Researcher: The target is a metallo-beta-lactamase superfamily protein from Sphingomonadaceae.

Target sequence: MQDDVTLYAFNCGWFQCKPGYYVEGDEGPHMRAPVPSYLIEHPRGRAVFDTGMGVRFRREQANALPADKFGLEWFEGMDIATRLKAIDVDPASIDWIINSHLHIDHCGGNAHLPNATVLVQAIEFETARTSEQPMLYTPDDYDTGQPIRTVSGEHDLFGDGSVRIVPTFGHTPGHQSVIVKLSGGEVLLAGDCCYTERNLDVMVLPNATANLEQGMETYRRLDALRKSGTHILFGHDGLQWKSVTEGVPFVL

Starting nanobody, numbered sequentially: QWQLVESGGGLVQAGGSLRLSCTASGFTIRNYDMGWYRQTAGNEREWVAFIDLLGTTYYADSVKGRFTISRDNAKNTVYLQMNSLKPEDTAVYYCAAFRLFAVSLSWGQGTPVTVSS

Predicted complex (target, then binder):
Amino acid sequence: MQDDVTLYAFNCGWFQCKPGYYVEGDEGPHMRAPVPSYLIEHPRGRAVFDTGMGVRFRREQANALPADKFGLEWFEGMDIATRLKAIDVDPASIDWIINSHLHIDHCGGNAHLPNATVLVQAIEFETARTSEQPMLYTPDDYDTGQPIRTVSGEHDLFGDGSVRIVPTFGHTPGHQSVIVKLSGGEVLLAGDCCYTERNLDVMVLPNATANLEQGMETYRRLDALRKSGTHILFGHDGLQWKSVTEGVPFVL
Amino acid sequence: QWQLVESGGGLVQAGGSLRLSCTASGFTIRNYDMGWYRQTAGNEREWVAFIDLLGTTYYADSVKGRFTISRDNAKNTVYLQMNSLKPEDTAVYYCAAFRLFAVSLSWGQGTPVTVSS
């Protein structure tokens, strides 16, 4: 058997928020949630799925929040480039950036990967370019000098079915996820189409969903994939992240 | 298209009260955390009060017990009730909206408050 794909997980930022941010009506103490980035190594190239928060992100905005009550947590050294270097991967060696979407916490590290081509859904790129909310979609974060190549719908990155971009609309108009084929089975890197396992278990979309109908269809697809044996790595799931070892090959 | 508009500022004697309002248009505050900040000339804006989208409130130490933040999602409006005002509360007061999972921060135009001795 040829098992040519390796997946690495990294945390490139933290949020702290109450459970009601994920599932309306849930109560409890603040939950600490990761901002994941993933390195996908394939014989034909290296891809990064989401780039987390970058160093440009956001001393101004972090300082505007009450740090002891509401957590955006960012330290120097948490960027994707530092994470890659820690496992002896040169940030300049990355061929592809797959942005799940163009919110700041998912593309904020794009500038650290200077030789990559950015892959994003055409609809997401159009949404970002025409957005009236520049703090939500900031050209300085998503347009950092790399070539931007749009895709529409599904895309088989390396042509062998091992790394597949799939549309998972709802959280944003052009949200996309990645299915990676590992020796132990398939893993879906959800991004923000589903924040936590609890969101999927109870089929409840968070308030931060741009299109509820698309979001629910995406949840139904994720639930079907999970039931057929696909492992889902959720977008901001702090409980799941406790069982994820960063910076080593991911094992199912 | 979308805006935050502060109102209710003015001149007041020390010990007095003011109620500031911040009304949003072009978006619903239900999906946002909201805050009040203030700025004096030549200084950085400082955080004053914060109310999250779940209704929990937070205050800077300098205003605890004197200021109360509240939100009325149906009116798309956030309030700051300022009691027992002191001359050091003199500032331009700004409303801000935040969206945690996208970390967006938007400001109003500000409303000036002057507290005279």

Modeller: Every structure and effect on binding here is computed rather than measured.

Researcher: What does A96I+V103A do?

Modeller: It is expected to help, and becomes the current lead. In the binder's CDR3, Ile96 just reaches target Leu65. Ala103 keeps target Phe57 but gives up valine's contacts with Phe15 and Gln61. Binder Tyr37 and Leu53 gain hydrogen bonds, so the loop may seat better, though neither replacement can be credited alone.

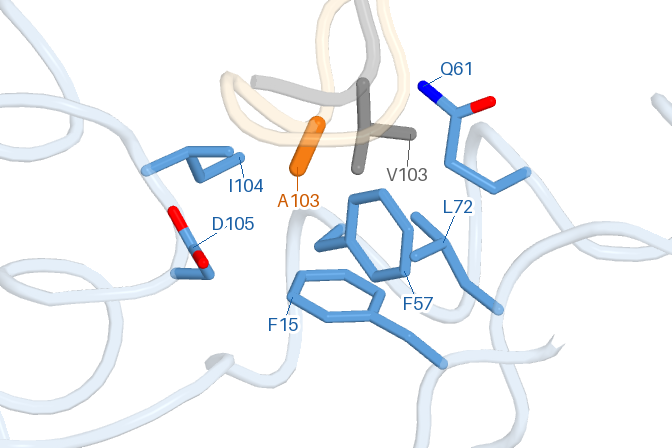
V103A near target Phe15, Phe57 and Gln61, with the old side chain gray, the new one orange and target residues blue. The close-ups each come from a single predicted structure, whose polar contacts are dashed; the discussion ignores those that don't recur across predictions.

Researcher: And Y32L+S104D?

Modeller: Predicted binding is far weaker, with no reliable placement of the nanobody. In the current lead, binder Tyr32 hydrogen-bonds to target Gln133, and Ser104 to the backbone of target Met135. Either bond could matter.

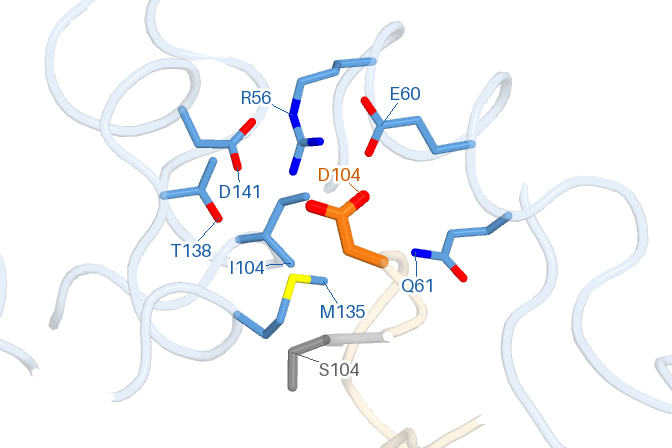
S104D, overlaid on the earlier pose, near target Glu60, Met135 and Asp141.

Researcher: What about L53T+Y58N in CDR2?

Modeller: That scores far below the current lead. Binder Leu53 lies against target Tyr21, and Tyr58 against target His30 and Pro66. Smaller polar side chains may cover those surfaces poorly, but the new arrangement is too uncertain to tell.

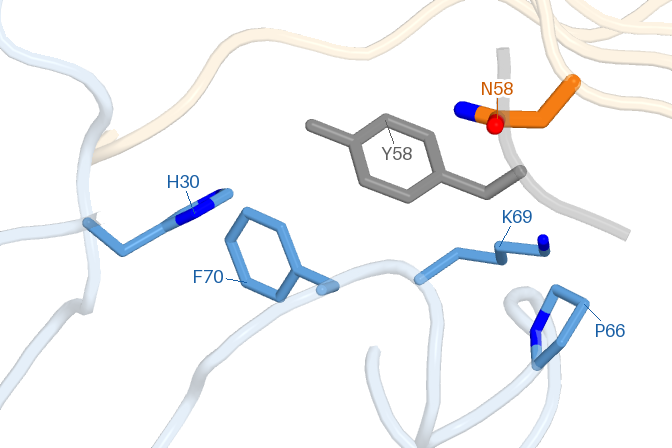
Y58N beside target His30, Pro66 and Lys69.

Researcher: How does R99A+A103P fare?

Modeller: It comes out far behind in the prediction. Binder Pro103 adds contacts with target Ile104 and Asp105, but Ala99 loses arginine's packing against target Leu136 and its hydrogen bond to the Ala208 backbone. Lost reach or a stiffened loop could be responsible.

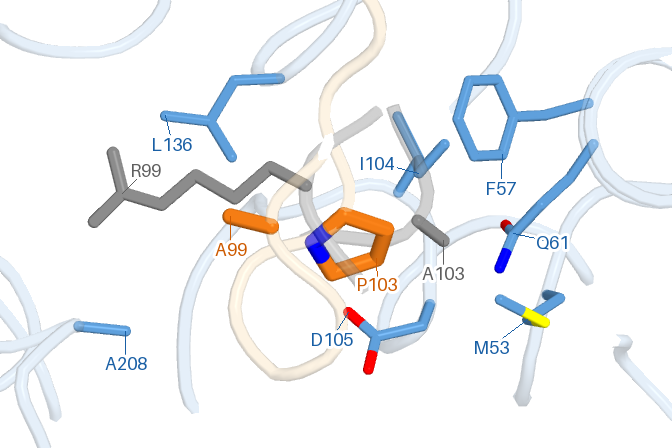
R99A+A103P with target Phe57, Ile104, Leu136 and Ala208.

Researcher: And L100F alone?

Modeller: The modelled interaction gets weaker. Binder Phe100 keeps target Phe15, Cys17 and Tyr21 and adds Gln16, but loses Phe70, Gly71 and Leu72. A flat ring seems to fit this hydrophobic patch less well than a branched chain.

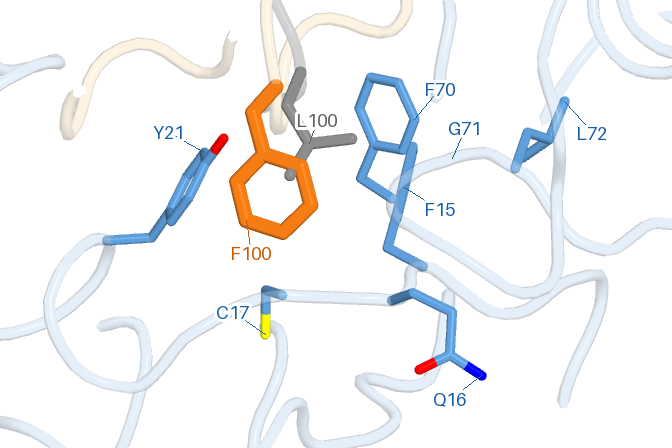
L100F among target Phe15, Tyr21, Phe70 and Leu72.

Researcher: What happens with S104D by itself?

Modeller: It is expected to hurt badly, leaving no dependable binding arrangement even with binder Tyr32 intact. Serine's hydroxyl can donate a hydrogen bond to the target's Met135 backbone. Charged aspartate cannot, and is probably costly to bury there.

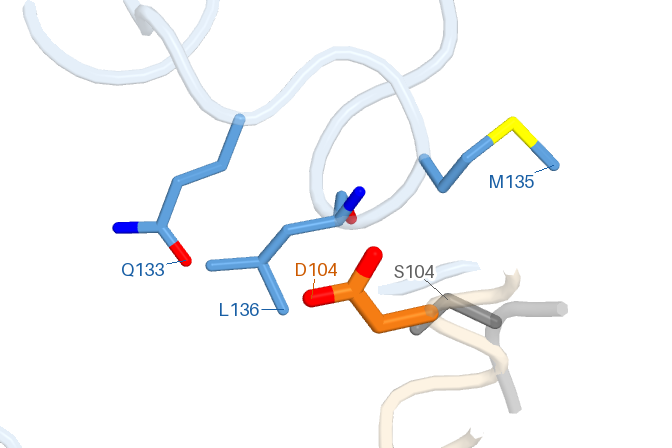
S104D beside target Gln133, Met135 and Leu136.

Researcher: The next step is Y58V+A102V.

Modeller: Predicted binding is much weaker. Binder Val58 touches target Lys69, but cannot make tyrosine's hydrogen bond to His30. Binder Val102 meets target Ile104 and Leu136 where alanine met His103. The missing bond, the added bulk or both may be to blame.

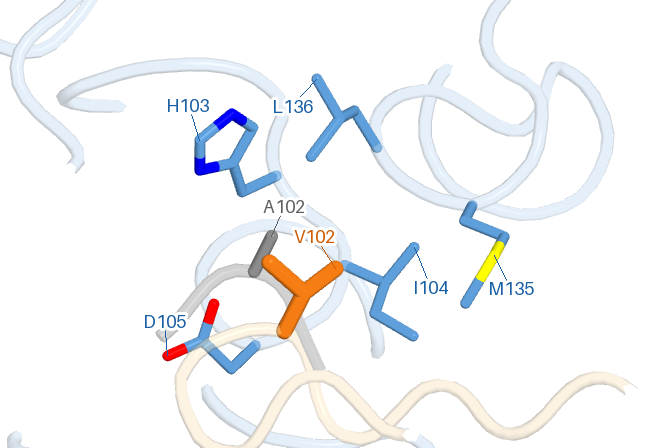
A102V near target His103, Ile104 and Leu136.

Researcher: What of D33S+F50Y?

Modeller: The pair scores far below the current lead, and its position on the target is unresolved. Binder Asp33 hydrogen-bonds to target Tyr21 and, like binder Phe50, rests against target Phe70. Changing both may disrupt that shared patch.

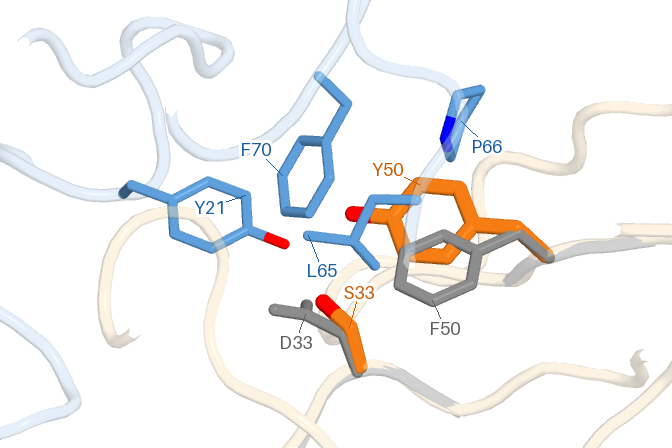
D33S+F50Y, overlaid on the earlier pose, with target Tyr21, Pro66 and Phe70.

Researcher: Does T57P change anything?

Modeller: The prediction is essentially level, so it is not carried forward. Neither side chain at binder position 57 steadily touches the target, although binder Phe50 loses contact with target Pro66.

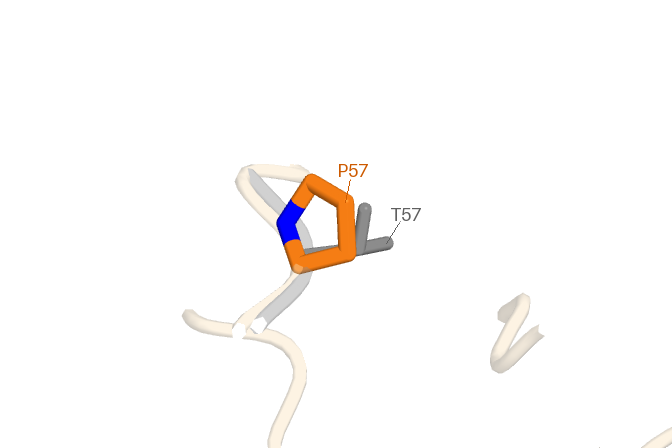
T57P, with no target residue close enough to draw.

Researcher: And D52S+L105I?

Modeller: The modelled interaction gets far weaker, without a trustworthy fit. In the current lead, binder Asp52 sits against target Tyr21 and Phe70, and Leu105 against target Gln61. Shortening one or moving the other's branch point could spoil that packing.

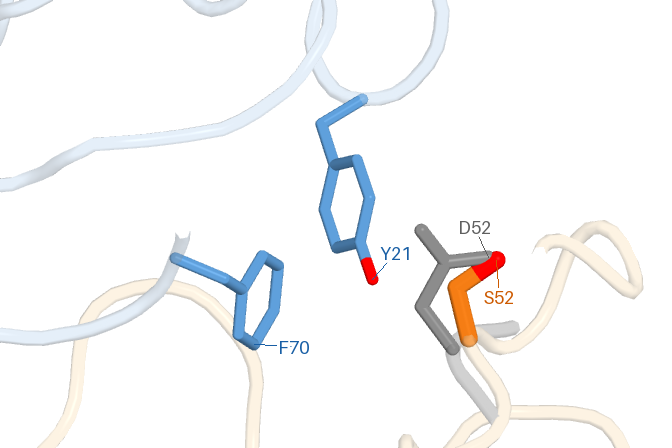
D52S, overlaid on the earlier pose, beside target Tyr21 and Phe70.

Researcher: How about D33L?

Modeller: It comes out ahead in the prediction and becomes the current lead. Binder Leu33, in CDR1, gives up the hydrogen bond to target Tyr21 and only grazes Tyr21, Phe70 and Gly71. Meanwhile binder Asp52 gains a salt bridge to target Lys18. Removing a charge beside aromatic rings while retaining bulk, which serine would not, may be the benefit.

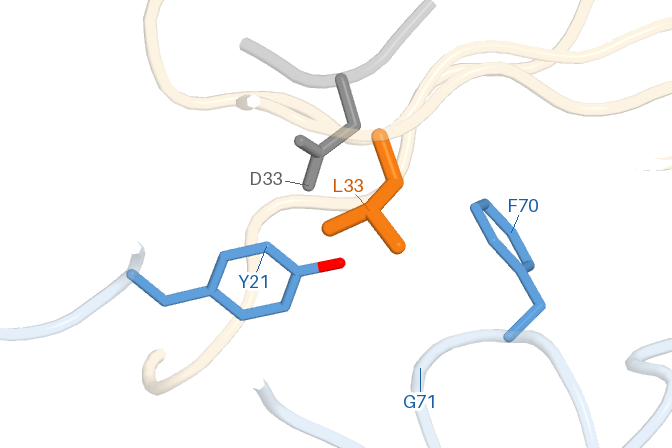
D33L beside target Tyr21, Phe70 and Gly71.

Researcher: On that design, what does Y32F+L53K do?

Modeller: It is expected to hurt. Binder Phe32 reaches target Met135, where Tyr32 now has no steady partner, and Lys53 still touches target Tyr21. However, binder Asp52 loses its salt bridge to target Lys18 and its hydrogen bond to Tyr21. The neighbouring positive charge might draw it away, though this step doesn't isolate that.

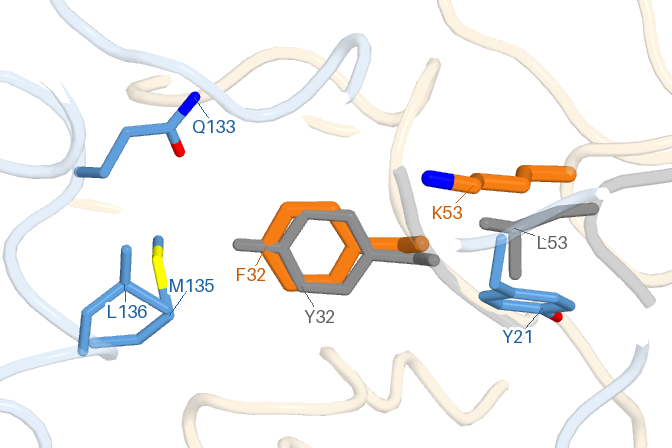
Y32F+L53K with target Tyr21, Gln133 and Met135.

Researcher: And R99E+A103G?

Modeller: That scores below the current lead. Binder Glu99 keeps target Leu136 despite the reversed charge. Gly103 trades packing against target Phe15, Phe57 and Asp105 for a backbone hydrogen bond to Gln61. The charge, the missing methyl group or a looser loop could each contribute.

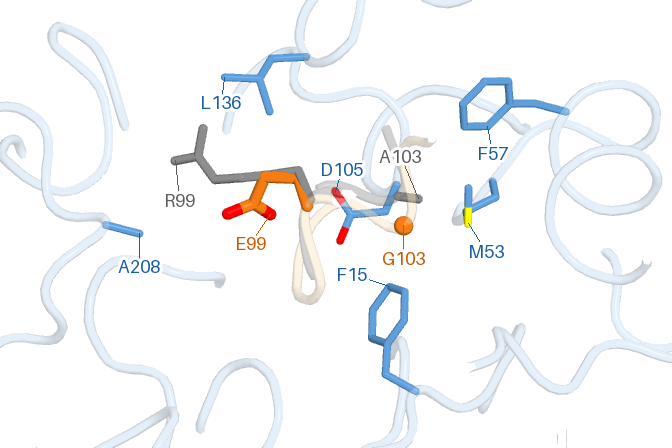
R99E+A103G near target Phe15, Phe57, Asp105 and Leu136.

Researcher: What comes of F50Y+L100I?

Modeller: Predicted binding is stronger, and both replacements join the current lead. Binder Tyr50 keeps target Phe70, while Ile100 keeps target Phe15 and Tyr21 but loses Gly71. Elsewhere, binder Arg30 gains a salt bridge to target Glu24, and Phe101 meets target Cys17. The local contacts don't explain the gain, but Tyr50 is evidently tolerated in this setting.

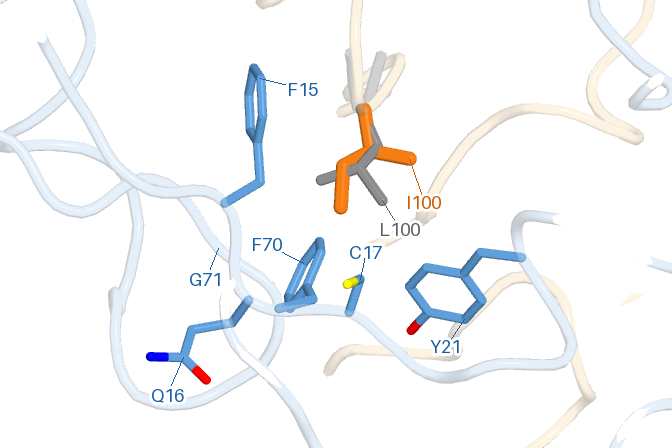
L100I among target Phe15, Cys17, Tyr21 and Gly71.

Researcher: How does R99S+S104I compare?

Modeller: It falls far behind in the prediction. Binder Ser99 loses target Leu136. Ile104 touches target Ala64, abandoning both Leu136 and the Met135 backbone bond. Together they appear to loosen CDR3 from that target loop.

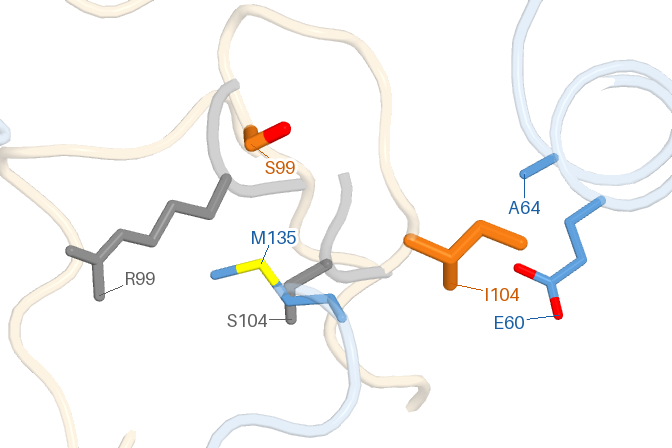
R99S+S104I, with the old binder overlaid on the new pose, near target Glu60, Ala64 and Met135.

Researcher: And D52S+A102K?

Modeller: The modelled interaction gets much weaker, and no credible placement emerges. Serine cannot reproduce binder Asp52's salt bridge to target Lys18, and lysine may be too large where binder Ala102 meets target His103. Either could suffice.

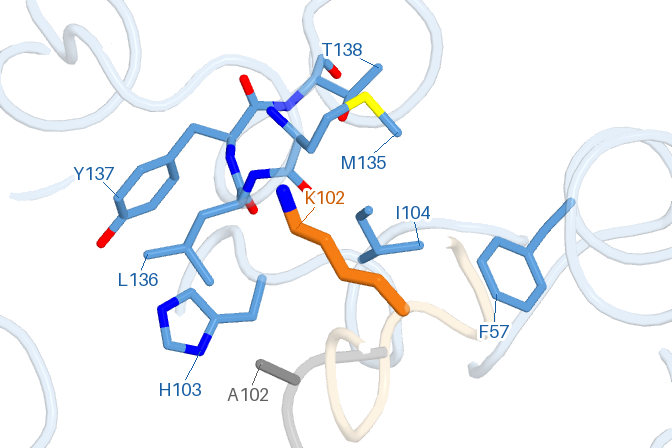
A102K, overlaid on the earlier pose, near target His103, Ile104 and Leu136.

Researcher: Which design is best overall?

Modeller: The one carrying D33L+F50Y+A96I+L100I+V103A. Its predicted binding is far stronger than the starting design's, with moderate confidence in the interface.

Its sequence: QWQLVESGGGLVQAGGSLRLSCTASGFTIRNYLMGWYRQTAGNEREWVAYIDLLGTTYYADSVKGRFTISRDNAKNTVYLQMNSLKPEDTAVYYCIAFRIFAASLSWGQGTPVTVSS

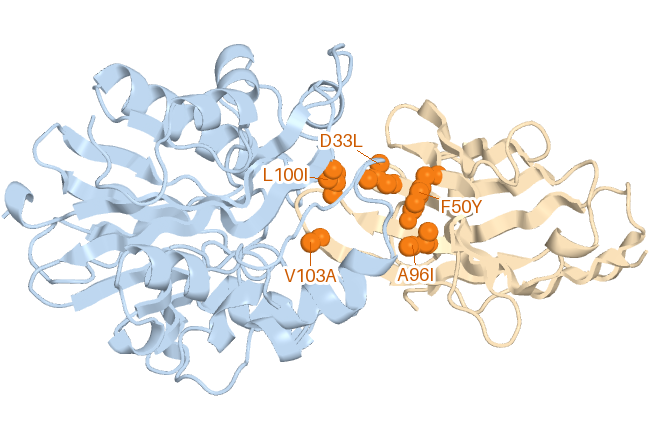
The final complex, with the target pale blue, the binder pale orange and side chains that differ from the start as orange spheres.

Researcher: What does this target want from a binder?

Modeller: The predictions favor hydrophobic cover for target Phe15, Tyr21 and Phe70, supplied by binder Leu33, aromatic rings at 50 and 98, and a branched aliphatic chain at 100. Binder Phe101 extends that cover to target Tyr22, Tyr195 and His236, while small alanines at 102 and 103 fit against target His103 and Phe57.

Around this core, they favor keeping binder Asp52 for target Lys18, Tyr58 for target His30, Arg99 for target Leu136, and Ser104 for the target's Met135 backbone.

The clearest things to avoid in the binder are aspartate at 104 and phenylalanine at 100, each predicted to hurt alone. Shortening 52, 58 or 99, putting polar residues at 53 and enlarging 102 also look unfavorable, though that evidence comes only from paired replacements.